# Substitutions in a nanobody against a death-on-curing family toxin

The target is a type II toxin-antitoxin system death-on-curing family toxin from Companilactobacillus.

Target sequence: MTKNIKYLSAKEIAIINLGIVGDRHRIKFPNKLEIVETIPKSDFFGKEMYDTIAKKAGILFIKLINLHCFDDGNKRTALISLDMFLDRNGFIINLSESELAEFAIRIAKTDERNLSYDEIYRYIEKNIIYKTFS

Starting nanobody, numbered sequentially along the chain: QVQLQESGGGSVQAGGSLRLSCVASGSIFRNGFRDWYRQAPGKQRELVAGILGDIPIDYGDFVKGRFTISRDNAKNTVYLQMDSLKPEDTAVYYCAAGYRVSAATVYTYWGHGTQVTVSS

A model of the two together, with the target as the first chain:
Amino acid sequence: MTKNIKYLSAKEIAIINLGIVGDRHRIKFPNKLEIVETIPKSDFFGKEMYDTIAKKAGILFIKLINLHCFDDGNKRTALISLDMFLDRNGFIINLSESELAEFAIRIAKTDERNLSYDEIYRYIEKNIIYKTFS
Amino acid sequence: QVQLQESGGGSVQAGGSLRLSCVASGSIFRNGFRDWYRQAPGKQRELVAGILGDIPIDYGDFVKGRFTISRDNAKNTVYLQMDSLKPEDTAVYYCAAGYRVSAATVYTYWGHGTQVTVSS
Repeated sequence: MTKNIKYLSAKEIAIINLGIVGDRHRIKFPNKLEIVETIPKSDFFGKEMYDTIAKKAGILFIKLINLHCFDDGNKRTALISLDMFLDRNGFIINLSESELAEFAIRIAKTDERNLSYDEIYRYIEKNIIYKTFS
Repeated sequence: QVQLQESGGGSVQAGGSLRLSCVASGSIFRNGFRDWYRQAPGKQRELVAGILGDIPIDYGDFVKGRFTISRDNAKNTVYLQMDSLKPEDTAVYYCAAGYRVSAATVYTYWGHGTQVTVSS
């Protein structure tokens, strides 16, 4: 089991969306937002389904893009949530803004049934680094 | 503080074009979202276009290929090229810049807006 992971709550994710879109903020599907909160923690008989930081970050990101929890700003919310999840767990994603935008768009344009989840997890794993103090 | 200044608004006949500019100054992070929103009288503010890095990431459904967002990072300026303008595009256009302040806080800076008026 991955130890002491600091997850994002549905409330924190909603606050991120509010910060991005302002008065356009609306939770379109509250039940899907609850799924996004819980899915990185998922286990089956004591075995984590997402057993690395990259997998947890990846499933959070994919679901925020594809479940459309909000009326507006779903891709932008997913990008900031990804950054925040990694940051609070001691990681930085080492990708440019354009690379991050392309990553989000690729996921959004691909039918979820056709996504290679493992490729997405490997892409994150390859591109995160530990934060260093000083 | 971040300050955003829109320019390029004005009056134009239907079918015409305008180019809006948004210059950011102050203590802005180099990386962040830049957006254009618009608000017509009595309506909610709505997204027109958003850009991250050099990649346009969102357009409002009503845009239908008529508008193009772009960015000049050296000048910290974002542009909105508006072609084939319609009377329905009449609104105050706002630029916005969003960035993360802390692990839990996202903040969006808004410009004062520029009026676009499209007459038939």

Every structure and outcome here comes from a prediction model, with no binding measured in the lab.

## Trial 1: T105->G

We begin in CDR3 with T105->G, and predicted affinity increases. Threonine only grazes the target's M84, and so does glycine. Elsewhere, the binder's N31 gains a backbone hydrogen bond to the target's E97, while its V106 loses contact with the target's I16. Perhaps glycine lets the loop settle differently. This variant becomes our template, the best design so far, on which we build.

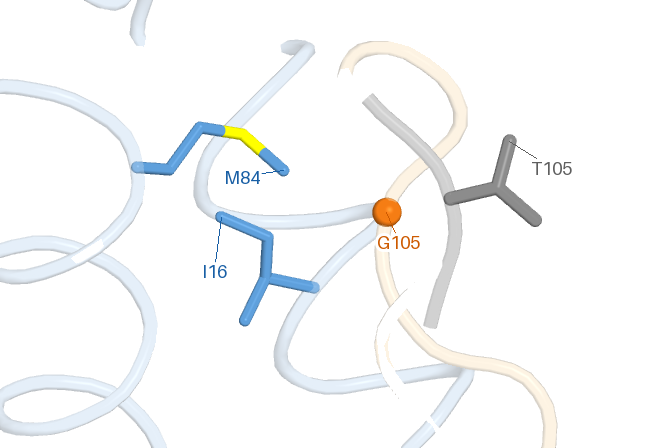
T105->G near the target's I16 and M84, with the old side chain in gray, the new one in orange and target residues in blue. In every panel, a dashed line is a polar contact in that particular model; some don't hold up in repeat predictions, and the text doesn't count them.

## Trial 2: R100->Y

With R100->Y, also in CDR3, predicted affinity is essentially unchanged. Tyrosine keeps arginine's packing against the target's I80 and D83 but gives up salt bridges to D83 and D87. The binder's S102 now hydrogen-bonds to D87, which may compensate, and its V106 trades the target's I20 for I16. We keep the template.

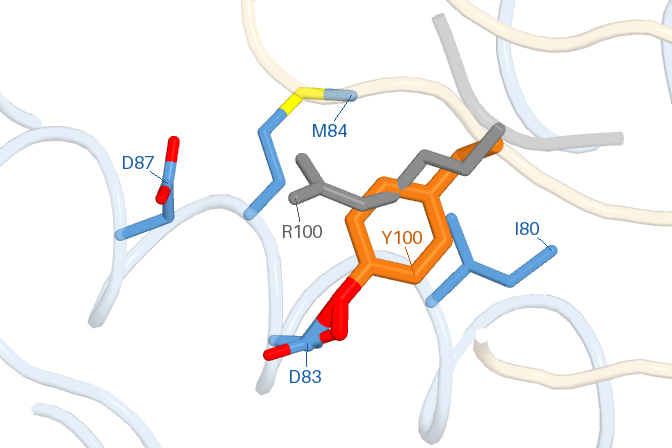
R100->Y beside the target's I80, D83, M84 and D87.

## Trial 3: A103->Y

Further along CDR3, A103->Y ranks worse. Neither alanine nor tyrosine makes a lasting contact with the target, so the contacts leave this result unexplained. Alanine stays.

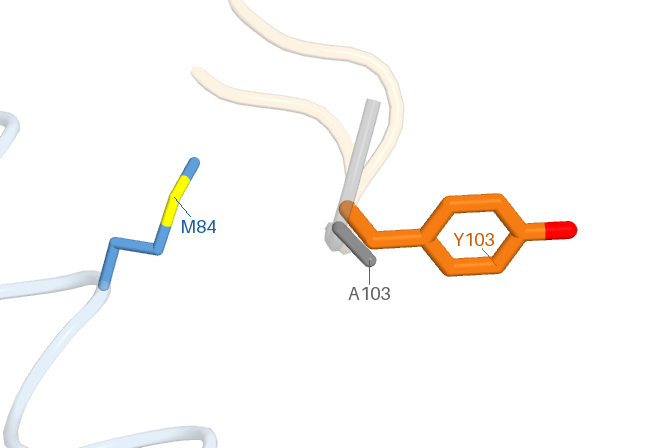
A103->Y, shown with the target's M84.

## Trial 4: D54->L

Now to CDR2, where D54->L is predicted to bind worse. Both residues hydrogen-bond through their backbone to the target's S98, and leucine finds no additional partner. We may be putting a hydrophobic group where a polar one is more comfortable, and we leave it behind.

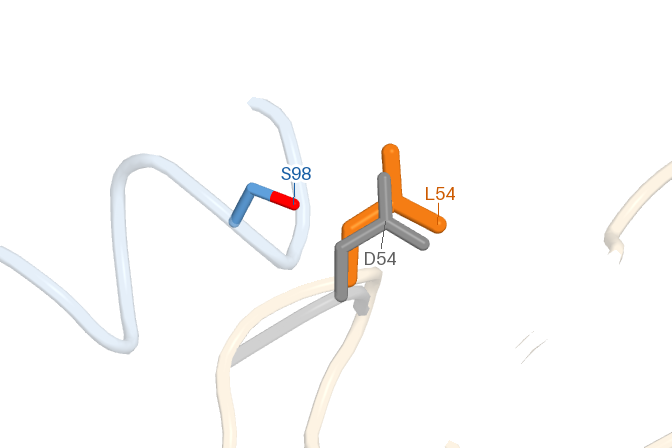
D54->L next to the target's S98.

## Trial 5: G53->F

One residue earlier, G53->F makes the nanobody far less likely to bind, by the model. Glycine just brushes the target's E97 and S98; with phenylalanine, the model cannot place the binder reliably. A ring probably lacks room this close to the target's helix, or the loop needs a backbone shape that favors glycine. We retain G53.

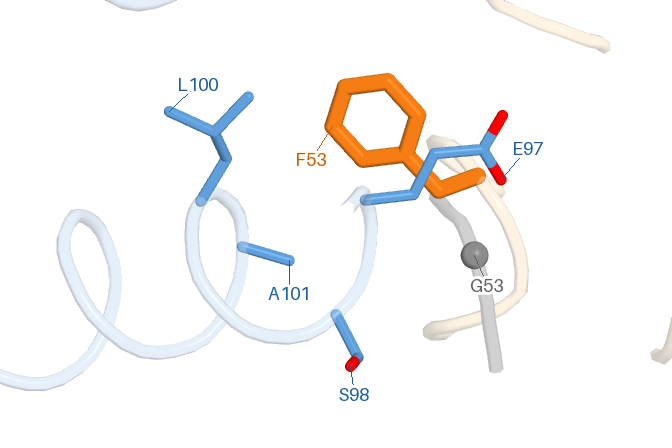
G53->F with the target's E97, S98, L100 and A101.

## Trial 6: D54->N

For D54->N, the predicted effect is negative. The backbone bond to the target's S98 survives, but the binder loses two other contacts: its N31 with E97, and its V106 with I20. Asparagine is polar and nearly aspartate's shape, so polarity alone seems insufficient. Taken with the leucine result, this suggests the carboxylate itself matters, and we keep it.

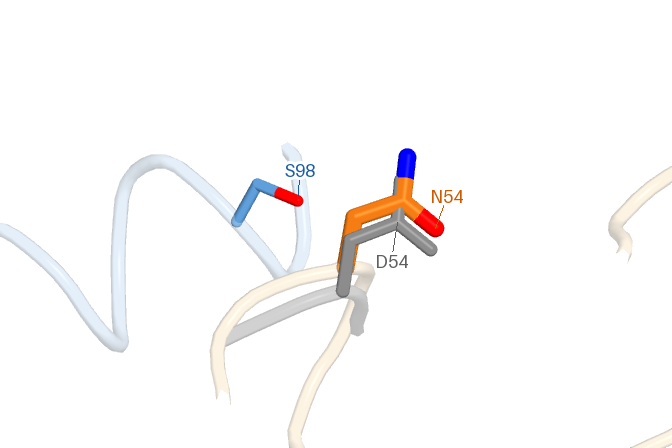
D54->N alongside the target's S98.

## Trial 7: G105->D/V106->I

Back in CDR3, the pair G105->D/V106->I ranks worse. Aspartate loses glycine's light touch on the target's M84. Isoleucine, like valine, lies against the target's G19 and I80, but reaches I16 in place of I20. Aspartate may restrict the loop or sit poorly near an acidic surface, though we cannot separate the two substitutions. Neither is carried forward.

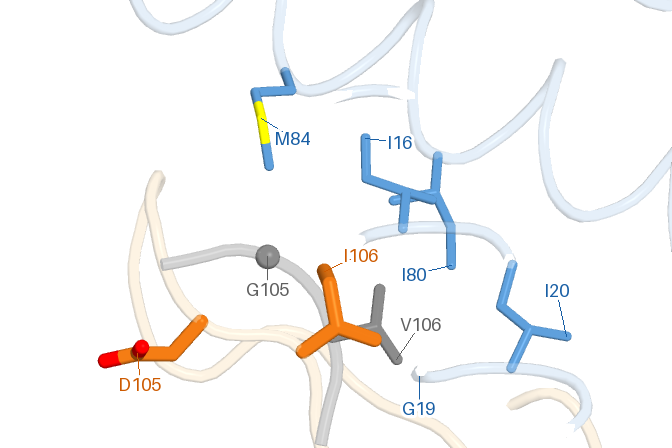
G105->D/V106->I with the target's I16, G19, I20, I80 and M84.

## Trial 8: N31->I

In CDR1, N31->I is predicted to bind better. Asparagine rests against the target's D83 and hydrogen-bonds to it, with a further backbone bond to E97. Isoleucine gives up both bonds and nestles against the target's I80, D83 and L100. The binder's R30 also gains a hydrogen bond to the backbone of the target's I93.

Notice that I80 and L100 are hydrophobic: covering them is plausibly worth more than the lost bonds. This is our new template.

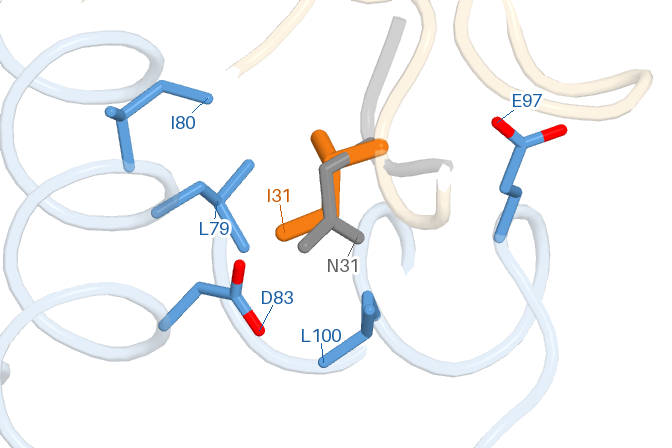
N31->I among the target's L79, I80, D83, E97 and L100.

## Trial 9: L52->D

With L52->D in CDR2, predicted affinity decreases sharply. Leucine lies against the target's E97 and A101, whereas the aspartate variant has no dependable modelled position. The likely trouble is that we remove hydrophobic packing and put a negative charge beside a glutamate. Leucine stays.

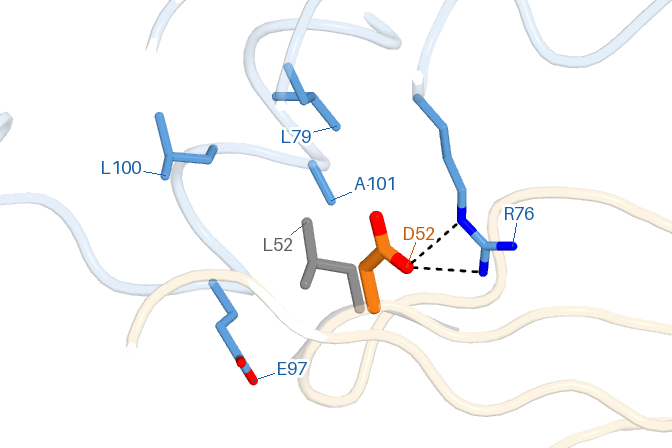
L52->D with the target's R76, L79, E97, L100 and A101.

## Trial 10: G98->L/R100->Y

For G98->L/R100->Y, both in CDR3, the predicted effect is positive. Glycine has no regular partner, while leucine reaches the target's I20. Tyrosine replaces arginine's salt bridges to the target's D83 and D87 with packing across I80, D83 and M84. The binder's framework residue Y37 gains a hydrogen bond to the target's R24, and its T108 loses one to the backbone of G19.

Tyrosine alone was neutral, which points toward the leucine. But that was on an earlier template, and the two may cooperate. Both enter the template.

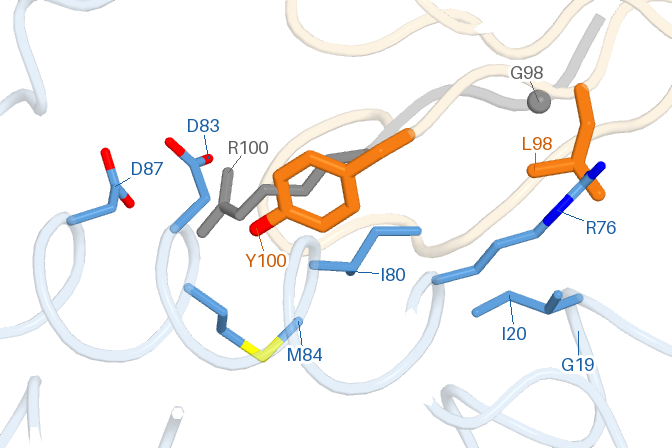
G98->L/R100->Y facing the target's G19, I20, R76, I80, D83, M84 and D87.

## Trial 11: I31->Q/G32->S

The CDR1 pair I31->Q/G32->S ranks far worse. Glutamine keeps isoleucine's contacts with the target's D83 and L100, adding packing and a hydrogen bond to the backbone at L79. Serine preserves glycine's backbone bond to the target's E97.

Elsewhere, the binder's L47 meets R76, its R71 forms a salt bridge with E97, and its V106 shifts from I20 to I80, while its Y37 releases R24. New contacts do not guarantee a better prediction; burying a polar amide among hydrophobic residues may be costly. The template stands.

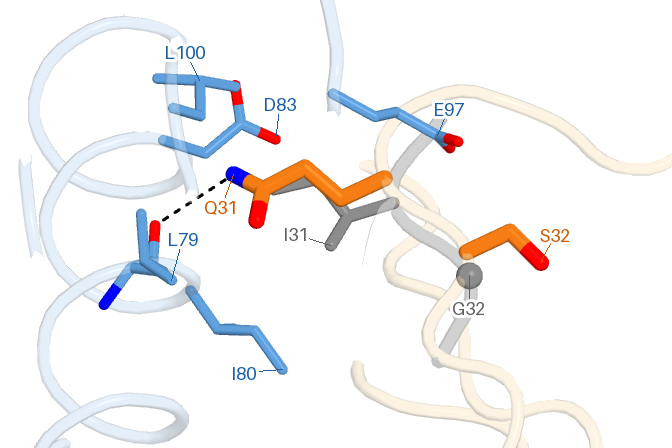
I31->Q/G32->S near the target's L79, I80, D83, E97 and L100.

## Trial 12: G32->S/Y107->P

Combining CDR1 and CDR3 changes, G32->S/Y107->P is predicted to bind worse. Serine keeps the backbone bond to the target's E97 and adds one through its side chain. Position 107 stays clear of the target with either residue, yet the binder's Y100 loses D83 and its V106 loses I20. Proline may distort CDR3. We take neither substitution.

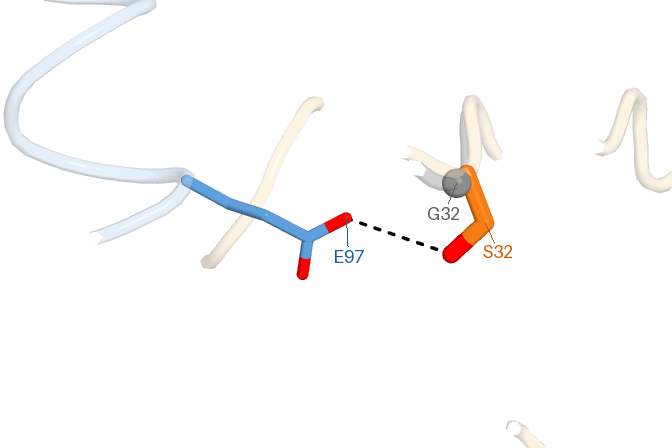
The G32->S substitution of this pair, beside the target's E97.

## Trial 13: G32->S

On its own, G32->S ranks about the same as the template, which we keep. The backbone bond to the target's E97 persists, and the binder's R71 gains a salt bridge to that glutamate. Since serine is tolerated, the declines in the previous two trials probably trace to I31->Q and Y107->P.

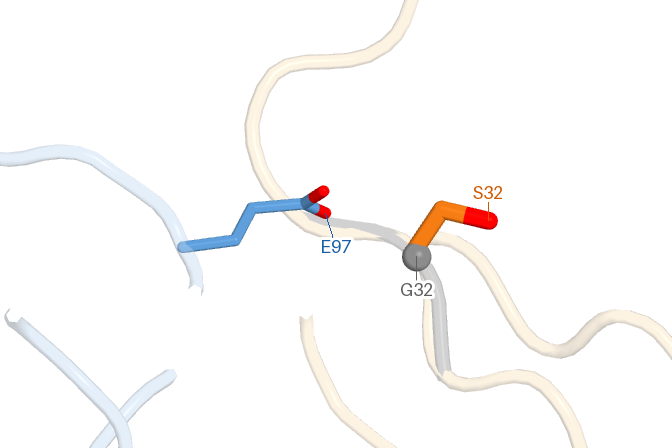
G32->S by itself, next to the target's E97.

## Trial 14: I55->N

In CDR2, I55->N brings a large decrease in predicted affinity. Isoleucine covers the target's S98, A101 and E102. Asparagine packs only against A101, although it hydrogen-bonds to the backbone of S98. The binder also loses its Y37 bond to R24 and its V106 contact with I20, while its L47 picks up R76. A hydrogen bond appears to be a poor exchange for hydrophobic cover on this helix, so we discard asparagine.

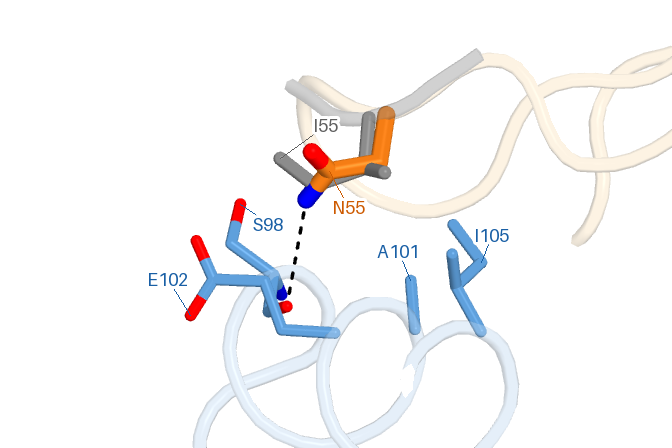
I55->N against the target's S98, A101, E102 and I105.

## Trial 15: G53->I/P56->H

By the model, G53->I/P56->H in CDR2 is much less likely to bind. Glycine skims the target's E97 and S98, and proline skims its I105; with both replaced, no convincing arrangement of the complex emerges. This fits the earlier difficulty with bulk at position 53, although losing proline's rigidity could also contribute. Both original residues stay.

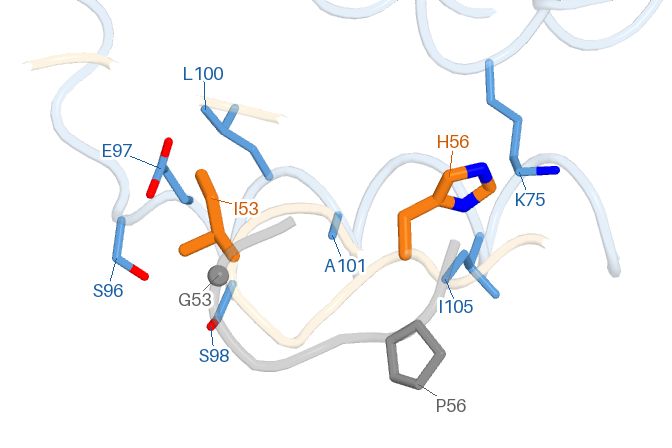
G53->I/P56->H laid onto the earlier design's pose, with the target's K75, S96, E97, S98, L100, A101 and I105.

## Trial 16: I55->V/V106->I

With I55->V/V106->I, predicted affinity increases. In CDR2, valine keeps isoleucine's contacts with the target's S98, A101 and E102, remaining branched and hydrophobic where asparagine was polar. In CDR3, position 106 goes from touching the target's G19 and I20 to spanning I16, G19 and I80.

The longer side chain may bridge the two helices better, with the binder's L98 available to cover I20. Neither substitution is tested alone, so the credit belongs to the pair, which joins the template.

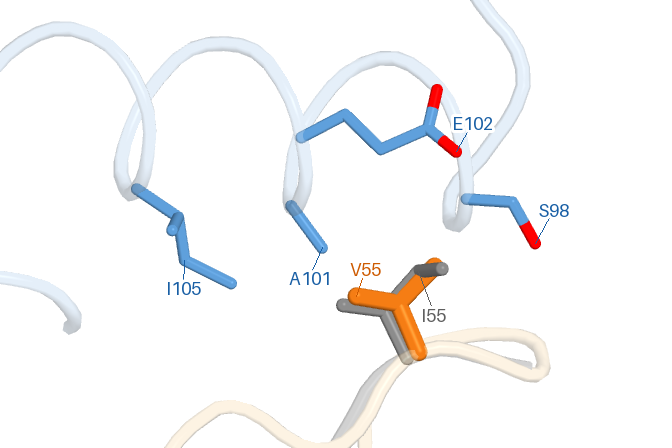
The I55->V substitution of this pair, with the target's S98, A101, E102 and I105.

## Trial 17: Y100->N

In CDR3, Y100->N is predicted to bind worse. Tyrosine lies across the target's I80, D83 and M84, while asparagine holds no persistent contact, and the binder's Y37 loses its bond to the target's R24. Arginine and tyrosine both reach this surface; asparagine is probably too short. We keep tyrosine.

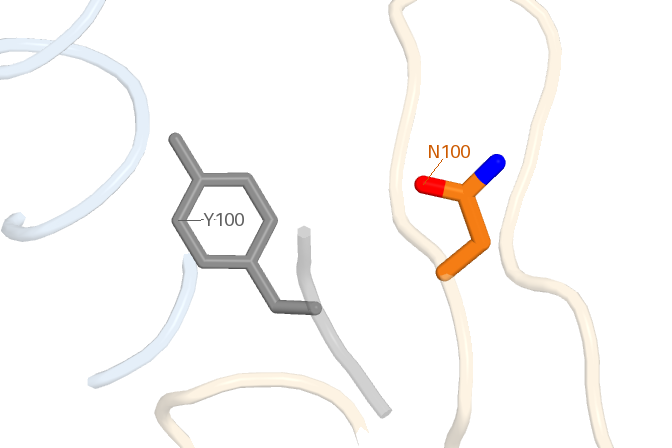
Y100->N with the old binder laid onto the new pose, where no target residue is close enough to be drawn.

## What this target wants from a binder

The best design comes from trial 16 and carries N31->I/I55->V/G98->L/R100->Y/T105->G/V106->I. It ranks far better than the start, and its interface is modelled with confidence.

Final sequence: QVQLQESGGGSVQAGGSLRLSCVASGSIFRIGFRDWYRQAPGKQRELVAGILGDVPIDYGDFVKGRFTISRDNAKNTVYLQMDSLKPEDTAVYYCAALYYVSAAGIYTYWGHGTQVTVSS

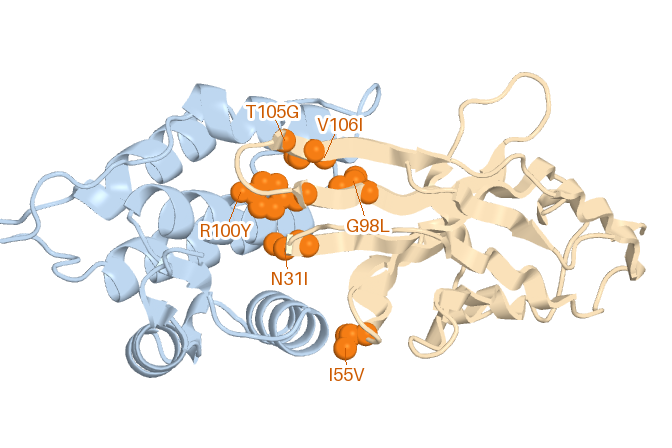
The whole final complex, with the target in pale blue, the binder in pale orange and side chains that differ from the start as orange spheres.

The predictions favor hydrophobic cover over the target's helices. Around its I80, the binder offers aliphatic I31 and aromatic F33, plus a large side chain at position 100 that reaches D83 and M84. Binder L98 and I106 together cover the target's I16, G19 and I20. Against the helix bearing the target's A101, the model favors leucine at binder position 52 and a branched hydrophobic residue at 55, with I57 alongside.

Polar contacts complete the modelled interface. The binder's D35 and D58 pair with the target's R76, and D58 also with K75. Its R30 meets D83, Y37 meets R24, and S102 meets D87, though these residues were never varied. Aspartate is preferred at binder position 54, beside the target's S98, while glycine or serine at 32 maintains the backbone bond to E97.

The predictions also favor glycine at binder positions 53 and 105, and alanine over tyrosine at 103. They argue against bulk at 53, negative charge at 52, polar amides at 31, 55 or 100, and probably proline at 107. Above all, they discourage trading a well-placed hydrophobic side chain for an extra hydrogen bond.